Q: The target is the flagellar protein FliT from an unclassified Marinomonas.

Target sequence: MEYHQALEDITLQINAAIEQSDIPLVLSLCQQGVKLVKDNEPAKPEDLDVLNAFQQSHTKAQLLVTKARDKLKGALSKSKHARKSIKQYKGISSNV

Starting antibody Fv, with heavy (HC) and light (LC) chains each numbered sequentially: VH: QVQLQQSGPGLVKPSGTLSLTCAVSGASISSYFWNSWVRQSPGRGLEWIGGISLGGFTNYSPSLKSRVTMSVDQPKNQFSLHLTSVTAADTAVYYCARFNVAQAYWGQGTLVTVSS VL: DIQLTQSPSSLSVSVGDRVTITCRASQAIGEFLAWYQQKPGKAPKLLLYAADLLASGVPSRFSGSGSGTDFTLTISSLQPEDFATYYCQHFGGSYFFGGGTKVEIK

Computed backbone of the complex, before any changes:
């Protein structure tokens, strides 16, 4: 699949996953999209529209994940599994 | 810890080119942040100049777009600003910054004076 | 282009006062707004992100609210270290700043 189409497809999937609040899928798709962008640097003029769309969807994804992580931090002192969940989300926030 | 260290000349002649570089330590420049430049004229507010993101995508302030170029040097973990055709109105403190939705890192600032 | 209008442009206040600063966007920006504090001679410091989330190490006397076009930064009880200039910033591809609000000692 060509880069332009692949990035467009991932962007649509991110948007759908955001709409469903599917945090694990959002994280997975964002990682795939970031890798795709890194593997195809530098940006070419013909790809700027899909790159811009991906960056906008990625920013929305970061907000969703960040709000979810910060809500879980508020529960941190109450549960071991809440702490484990925060470590998982921290990895994505730092790396995406 | 992430640090941004600016370098470049603090004096530029009118009609010349302002060139600044920001060296990033403690994080890879290829992580997903906007590698940005912001300036502040004496006694004035903050003005976003533009940024360059992962993939080399640039977004520039409309008022400066015709004179601005930004670039990334991945091997050196640095990003740079070039502003052409400068006038006295471009005299300001220039900051590099790295932004995402939850974090901001700033350089130390460089006063650039445009004078004969 | 998103325009951010801050008000007031300056405040003269005393330690212990409740301070409210507003930022209005020219069109809806959801929660894509940050607040910064800047002291003379220093780079700005992130206070709040995503409209109402405290950045690391920021005291709980700072709070934010708003979504869409109207946003507020509140300092519940001003401390001596809070005299500074405050900026809102939109982030969503462009990172435009509001005009700033200078908070000065009365």
């Amino acid at each position: 699949m060509e880069y332009h189409q692949a990035l467009e497809d991932i962007t649509l999937q991110i948007n759908a996953a955001i709409e469903q609040s599917d945090i694990p899928l959002v994280l997975s798709l964002c990682q795939q999209g970031v890798k795709l962008v890194k593997d195809n640097e530098p940006a070419k003029p013909e790809d700027l529209d899909v790159l811009n769309a991906f960056q906008q969807s990625h920013t929305k994804a970061q907000l969703l994940v960040t709000k979810a992580r910060d809500k879980l931090k508020g529960a941190l002192s109450k549960s071991k599994h809440a702490r484990k969940s925060i470590k998982q989300y921290k990895g994505i926030s730092s790396n995406v | 810890q992430v640090q941004l260290q600016q370098s470049g000349p603090g004096l530029v002649k009118p009609s010349g080119t302002l060139s600044l570089t920001c060296a990033v330590s403690g994080a890879s420049i290829s992580s997903y942040f906007w590698n940005s430049w912001v300036r502040q004229s004496p006694g004035r507010g903050l003005e976003w100049i533009g940024g360059i993101s992962l993939g080399g995508f640039t977004n520039y302030s409309p008022s400066l777009k015709s004179r601005v170029t930004m670039s990334v040097d991945q091997p050196k973990n640095q990003f740079s600003l070039h502003l052409t055709s400068v006038t006295a109105a471009d005299t300001a403190v220039y900051y590099c910054a790295r932004f995402n939705v939850a974090q901001a890192y700033w350089g130390q600032g460089t006063l650039v004076t445009v004078s004969s | 282009d998103i325009q951010l209008t801050q008000s007031p442009s300056s405040l003269s206040v005393s330690v212990g006062d409740r301070v409210t600063i507003t930022c209005r966007a020219s069109q809806a920006i959801g929660e894509f707004l940050a607040w910064y504090q800047q002291k003379p001679g220093k780079a700005p410091k992130l206070l709040l992100y995503a409209a109402d989330l405290l950045a690391s190490g920021v005291p709980s006397r700072f709070s934010g609210s708003g979504s869409g076009t109207d946003f507020t930064l509140t300092i519940s009880s001003l401390q001596p270290e809070d005299f500074a200039t405050y900026y809102c910033q939109h982030f969503g591809g462009s990172y435009f700043f509001g005009g700033g609000t200078k908070v000065e000692i009365k």

A: All structures here are modeled, so every effect on binding is a prediction rather than a measurement.

Q: If HC Asn100Leu and LC Glu31Lys were made together, would the antibody lose grip on the target?

A: Yes, its predicted grip loosens greatly, and no reliable pose emerges. In the starting design, HC Asn100 in CDR-H3 only grazes target Gln62, while LC Glu31 in CDR-L1 forms a salt bridge with target Lys67. Lysine there could turn attraction into repulsion, though the two mutations cannot be judged separately. The starting design remains the baseline.

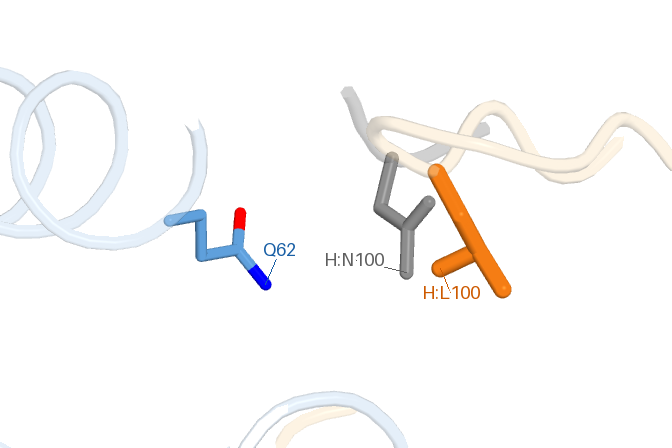
HC Asn100Leu is overlaid on the earlier pose near target Gln62, with the old side chain gray, the new one orange and the target blue. Dashes in these pictures mark polar contacts in a single prediction; a bond that most other predictions lack is treated as absent in the text.

Q: How does the LC Phe32Met candidate fare against the baseline?

A: About equally, in the predictions. This CDR-L1 phenylalanine rests against target Thr59, Lys60 and Leu63. Methionine keeps the first two, and elsewhere HC Tyr32 loses touch with target Val96. A flexible hydrophobic side chain apparently can stand in for the ring, but the baseline keeps phenylalanine.

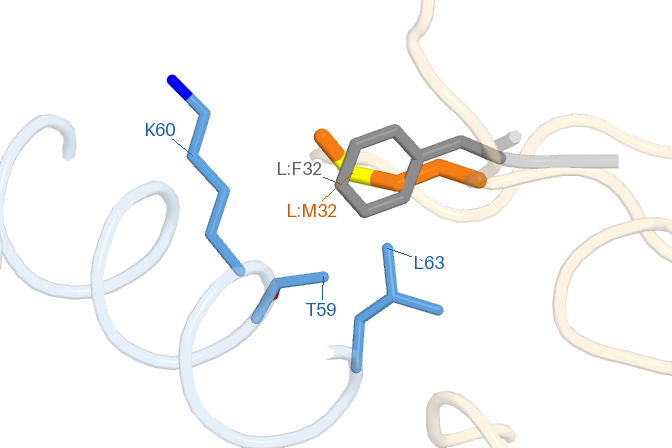
LC Phe32Met is shown with target Thr59, Lys60 and Leu63.

Q: True or false: LC Gly92Leu strengthens binding.

A: True, predicted binding improves. Glycine at this CDR-L3 position makes no lasting contact, whereas leucine reaches target Gln56, Thr59 and Lys60. It probably helps by covering the nonpolar portions of these polar helix residues. This candidate becomes the baseline.

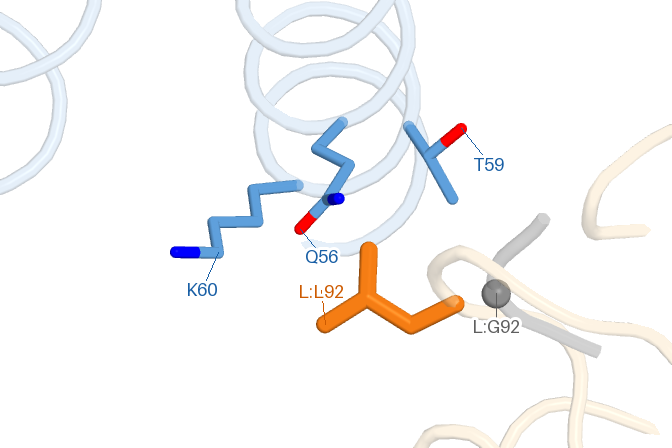
LC Gly92Leu is shown with target Gln56, Thr59 and Lys60.

Q: Would LC Leu92Thr loosen the grip?

A: Yes, the modeled grip loosens. Threonine holds none of leucine's contacts with target Gln56, Thr59 and Lys60, likely because it is too short to reach them. Leucine stays.

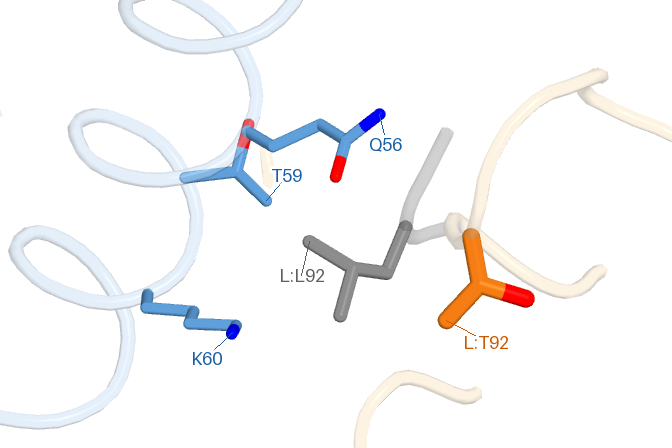
LC Leu92Thr is shown with target Gln56, Thr59 and Lys60.

Q: How does HC Tyr32Phe compare with the baseline?

A: It is predicted to fare better. The CDR-H1 tyrosine lies against target Gln55 and His58 and hydrogen-bonds to Gln55. Phenylalanine keeps the packing and gives up the bond, so the contacts alone do not explain the gain. The mutation is carried forward.

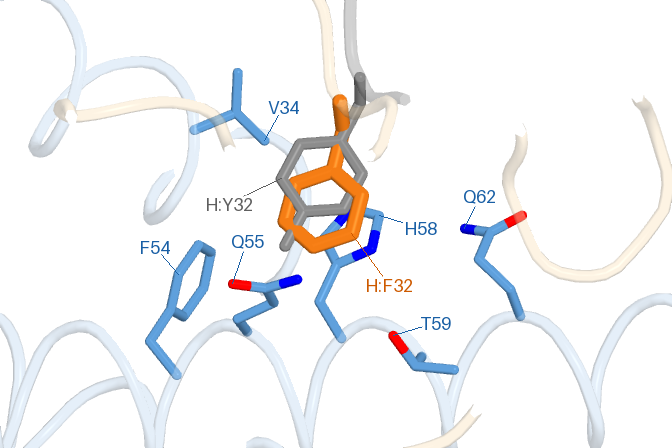
HC Tyr32Phe is shown with target residues including Gln55 and His58.

Q: True or false: HC Phe33Tyr, Phe57Leu and Ala102Glu together strengthen binding.

A: True, computed binding improves. In CDR-H3, alanine barely reaches target Thr66, but glutamate packs against it, hydrogen-bonds to it and forms a salt bridge with target Arg69. In CDR-H2, leucine retains phenylalanine's contacts with target Leu51 and Asn52 and adds Gln55. HC position 33 has no stable contact either way. The new charge pair is a plausible contributor, but no mutation is isolated. All three enter the baseline.

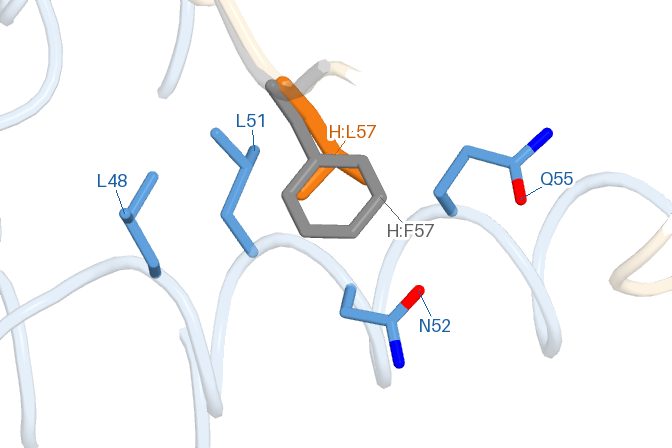
HC Phe57Leu is shown with target Leu48, Leu51, Asn52 and Gln55.

Q: If HC Trp34Ser were made, would the antibody lose grip?

A: No, its predicted grip stays about the same. Tryptophan leans on target Gln55, and serine loses that contact, suggesting it contributes little despite the ring's size. The baseline is unchanged.

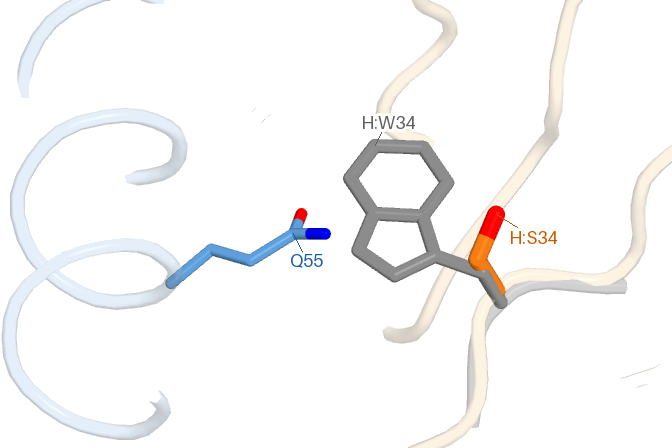
HC Trp34Ser is shown with target Gln55.

Q: How does a candidate with HC Phe32Thr and LC Phe91Arg fare?

A: Better, according to the modeling. Threonine still touches target His58 and trades the ring's packing against Gln55 for a backbone hydrogen bond to that residue. In CDR-L3, phenylalanine skims target Thr59 and Leu63, and arginine skims only Thr59. LC Glu31 also gains contact with target Leu63. The loops may settle more favorably, though neither mutation can take the credit alone. Both join the baseline.

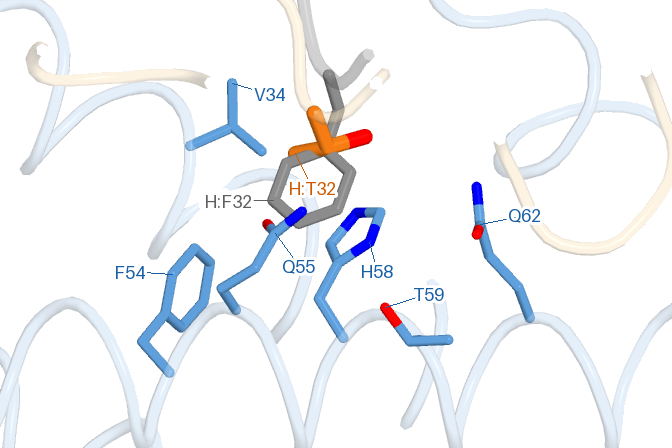
HC Phe32Thr is shown with target residues including Gln55 and His58.

Q: True or false: HC Ser30Gln with LC Leu92Gln strengthens binding.

A: False; predicted binding is essentially unchanged. HC Gln30 keeps serine's backbone hydrogen bond to target Lys38, adds packing against Lys38 and Glu41, and hydrogen-bonds to Glu41. LC Gln92 keeps only target Thr59, dropping Gln56 and Lys60. A gain and a loss may cancel. Neither mutation is kept.

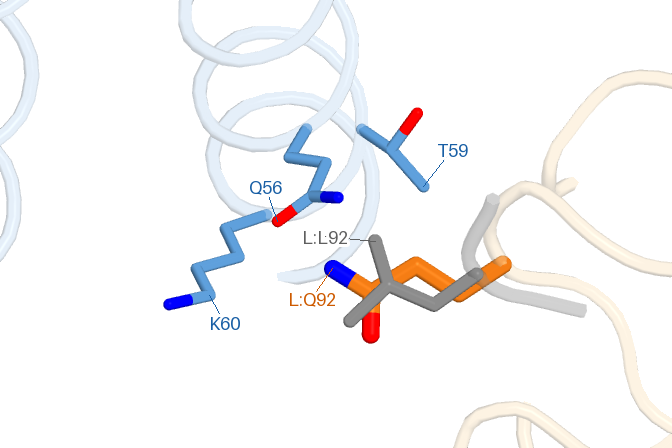
LC Leu92Gln is shown with target Gln56, Thr59 and Lys60.

Q: Would HC Ser28Gln, HC Ser53Asn and LC Glu31Asp together loosen the grip?

A: No, the expected grip is much the same. HC position 28 has no steady contact before or after. HC Asn53 loses serine's hydrogen bond to target Gln55, and HC Thr32 loses its bond there too. LC Asp31 preserves the Leu63 contact and Lys67 salt bridge on the target and adds packing against Lys67, so either acid seems able to serve. The baseline stands.

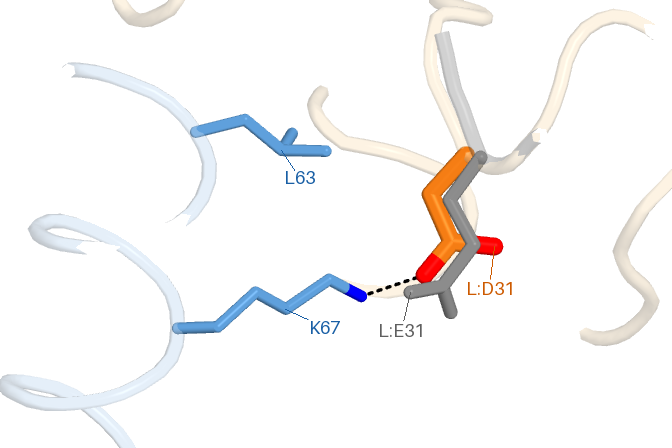
LC Glu31Asp is shown with target Leu63 and Lys67.

Q: How does HC Glu102Pro with LC Tyr49Asn fare against the baseline?

A: Far worse in the predictions, which yield no dependable pose. In the baseline, HC Glu102 hydrogen-bonds to target Thr66 and Ser93 and pairs with Arg69, while the framework residue LC Tyr49 also sits against Thr66. Proline cannot make those polar bonds and may distort the loop, and asparagine offers less surface than a ring. Either could be responsible, and both are dropped.

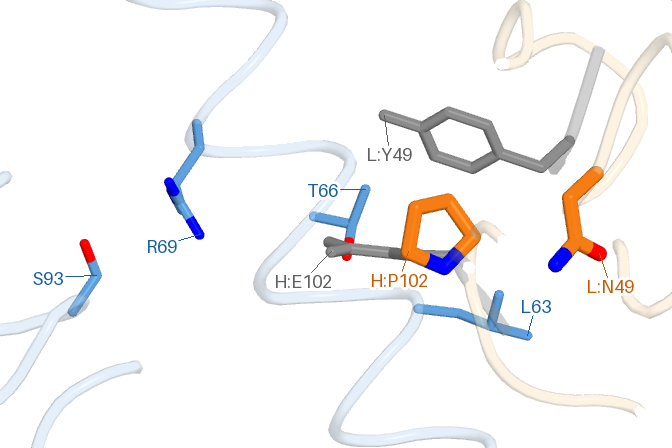
HC Glu102Pro and LC Tyr49Asn are shown with target Leu63, Thr66, Arg69 and Ser93.

Q: True or false: HC Gly55Glu strengthens binding.

A: False; predicted binding gets much weaker. This CDR-H2 glycine makes a backbone-to-backbone hydrogen bond with Ala43 in a target loop. Glutamate loses it, contacts target Val37 and Leu51, bonds to Gln55 and brings its negative charge near Glu41. HC Leu57 gains target Leu48, but HC Ser30 and Thr32 lose their backbone bonds, and HC Leu54 slips off target Val34. The side chain probably disturbs a close fit. Glycine stays.

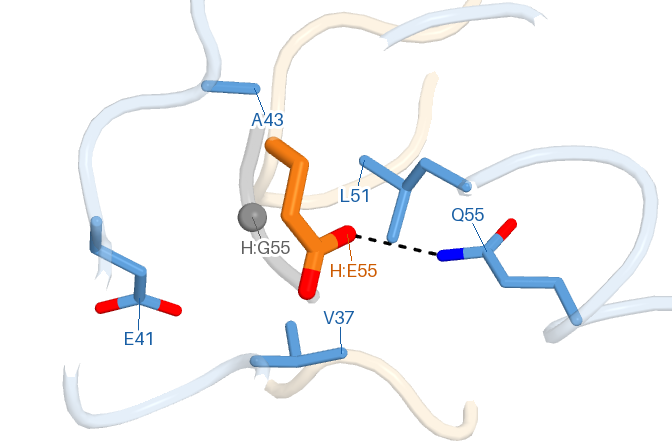
HC Gly55Glu is shown with target Val37, Glu41, Ala43, Leu51 and Gln55.

Q: If HC Gly55Tyr and Glu102Thr were made, would the antibody lose grip?

A: Yes, the computed grip loosens sharply. Tyrosine meets target Val37 and Leu51 but forfeits the Ala43 bond. HC Ser30 loses its bond to target Lys38, and HC Leu54 leaves Val34 and Val37. Threonine retains only packing against target Thr66, without glutamate's hydrogen bonds or salt bridge. Both sites may contribute, and the baseline holds.

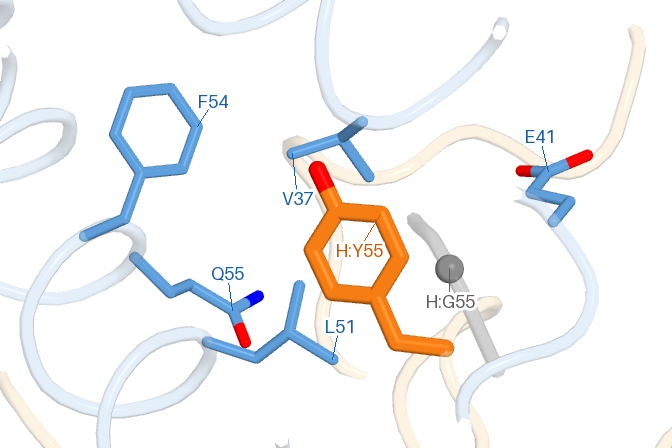
HC Gly55Tyr is shown with target Val37, Glu41, Leu51, Phe54 and Gln55.

Q: How does the candidate combining HC Tyr33Lys, HC Asn100Phe and LC Ala50Pro fare?

A: It is predicted to fare far worse, with no trustworthy pose. In the baseline, HC Tyr33 brushes target Ser93, Asn95 and Val96, HC Asn100 hydrogen-bonds to the backbone of Ser93, and LC Ala50 in CDR-L2 makes a backbone bond to target Lys67. Phenylalanine lacks asparagine's polar group and proline constrains the backbone, but the cause remains unresolved. None is adopted.

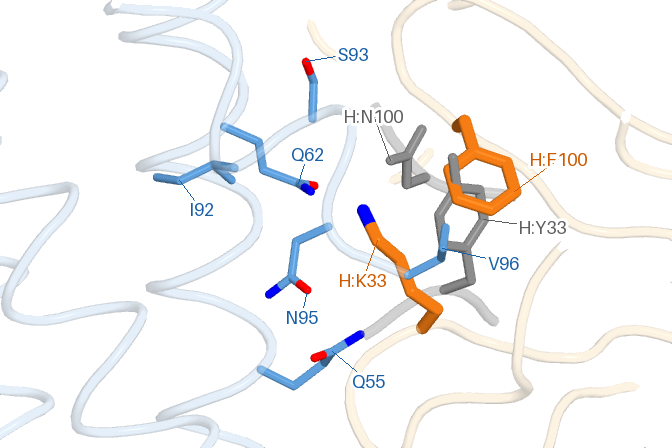
HC Tyr33Lys and Asn100Phe are overlaid on the earlier pose near target residues including Ser93, Asn95 and Val96.

Q: True or false: HC Gly55Arg strengthens binding.

A: False; modeled binding gets much weaker. Arginine lies against target Val37 and Glu41, but the Ala43 bond disappears, along with the HC Ser30 and Thr32 backbone bonds and the HC Leu54 contact with target Val34. Since both charges do poorly here, bulk or backbone geometry is a likelier problem than charge. The baseline keeps glycine.

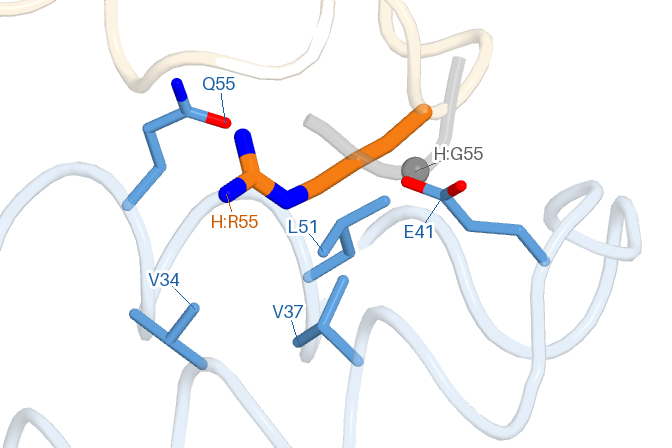
HC Gly55Arg is shown with target Val34, Val37, Glu41, Leu51 and Gln55.

Q: Would HC Ser30Gly, HC Leu57Trp and LC Phe32Asp together cost the antibody its grip?

A: Yes, its predicted grip becomes far looser. Glycine loses the bond to target Lys38, while tryptophan contacts the same residues as leucine. Aspartate only grazes target Thr59 and Leu63, perhaps being too short and polar to cover the phenylalanine's patch. The HC Thr32 bond to target Gln55, the HC Gln74 bond to Glu41 and the HC Val101 contact with Thr59 also vanish. No single cause is isolated, and the baseline remains.

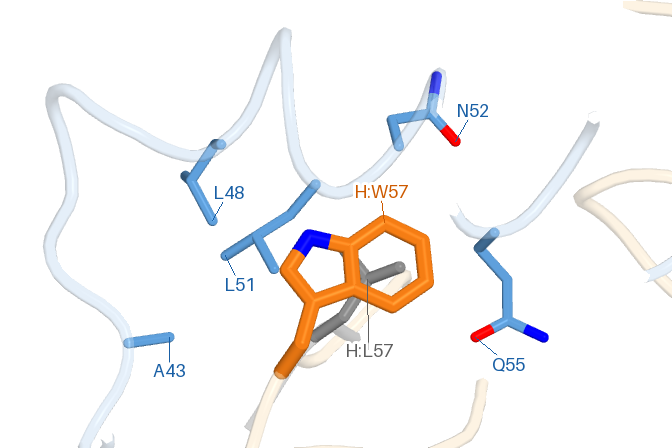
HC Leu57Trp is shown with target Ala43, Leu48, Leu51, Asn52 and Gln55.

Q: How do HC Ser31His, Ser53Ala and Leu57Glu together fare against the baseline?

A: Far worse, by prediction. Histidine shifts a faint contact from target Asn95 and Val96 to Lys38 and Glu41. Alanine cannot make serine's hydrogen bond to target Gln55. Glutamate keeps only target Leu51, an unpromising partner for a charge, and loses Asn52 and Gln55. HC Ser30, HC Trp34 and LC Glu31 lose contacts too. The damage may be cumulative, and none of the mutations is kept.

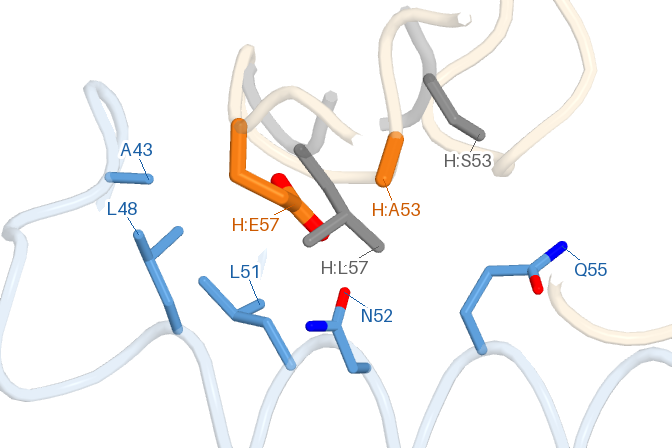
HC Leu57Glu and Ser53Ala are shown with target Ala43, Leu48, Leu51, Asn52 and Gln55.

Q: Which design comes out best overall?

A: The baseline carrying HC Tyr32Thr, Phe33Tyr, Phe57Leu and Ala102Glu with LC Phe91Arg and Gly92Leu. It is predicted to bind far better than the start, with a confidently modeled interface.

Its sequence is: VH: QVQLQQSGPGLVKPSGTLSLTCAVSGASISSTYWNSWVRQSPGRGLEWIGGISLGGLTNYSPSLKSRVTMSVDQPKNQFSLHLTSVTAADTAVYYCARFNVEQAYWGQGTLVTVSS VL: DIQLTQSPSSLSVSVGDRVTITCRASQAIGEFLAWYQQKPGKAPKLLLYAADLLASGVPSRFSGSGSGTDFTLTISSLQPEDFATYYCQHRLGSYFFGGGTKVEIK

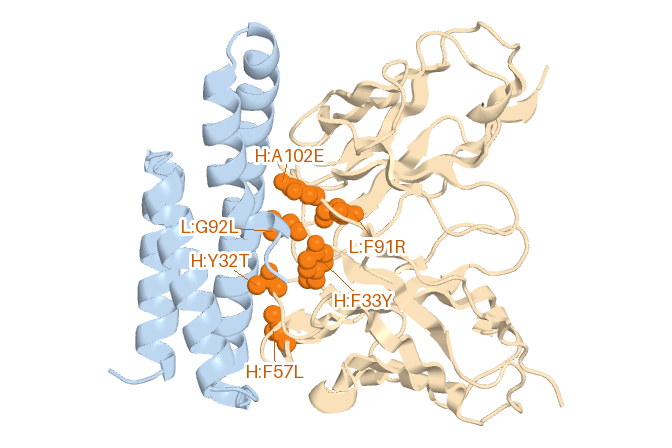
The final complex shows the target in pale blue, the antibody in pale orange and the side chains that differ from the start as orange spheres.

Q: What does this target want from a binder?

A: The predictions favor a close CDR-H2 fit, with HC Gly55 bonding to the backbone of target Ala43 and HC Leu54 covering Val34, Val37 and Lys38. They favor hydrophobic side chains along the target helices: leucine at LC 92 against Gln56, Thr59 and Lys60, phenylalanine or methionine at LC 32 beside it, and leucine at HC 57 against Leu51. The best design also sets acids against the target's bases, with LC Glu31 and Asp52 at Lys67 and HC Glu102 at Arg69, while HC Thr32 and Ser53 hydrogen-bond to target Gln55.

The clearest things to avoid are a large side chain at HC 55 and a short polar one at LC 92. Removing or reversing the acids, putting charges on the hydrophobic patches and introducing prolines at the interface also look risky, though that evidence comes from combined mutations. Extra contacts are not enough if they displace the backbone bonds that appear to hold the loops in place.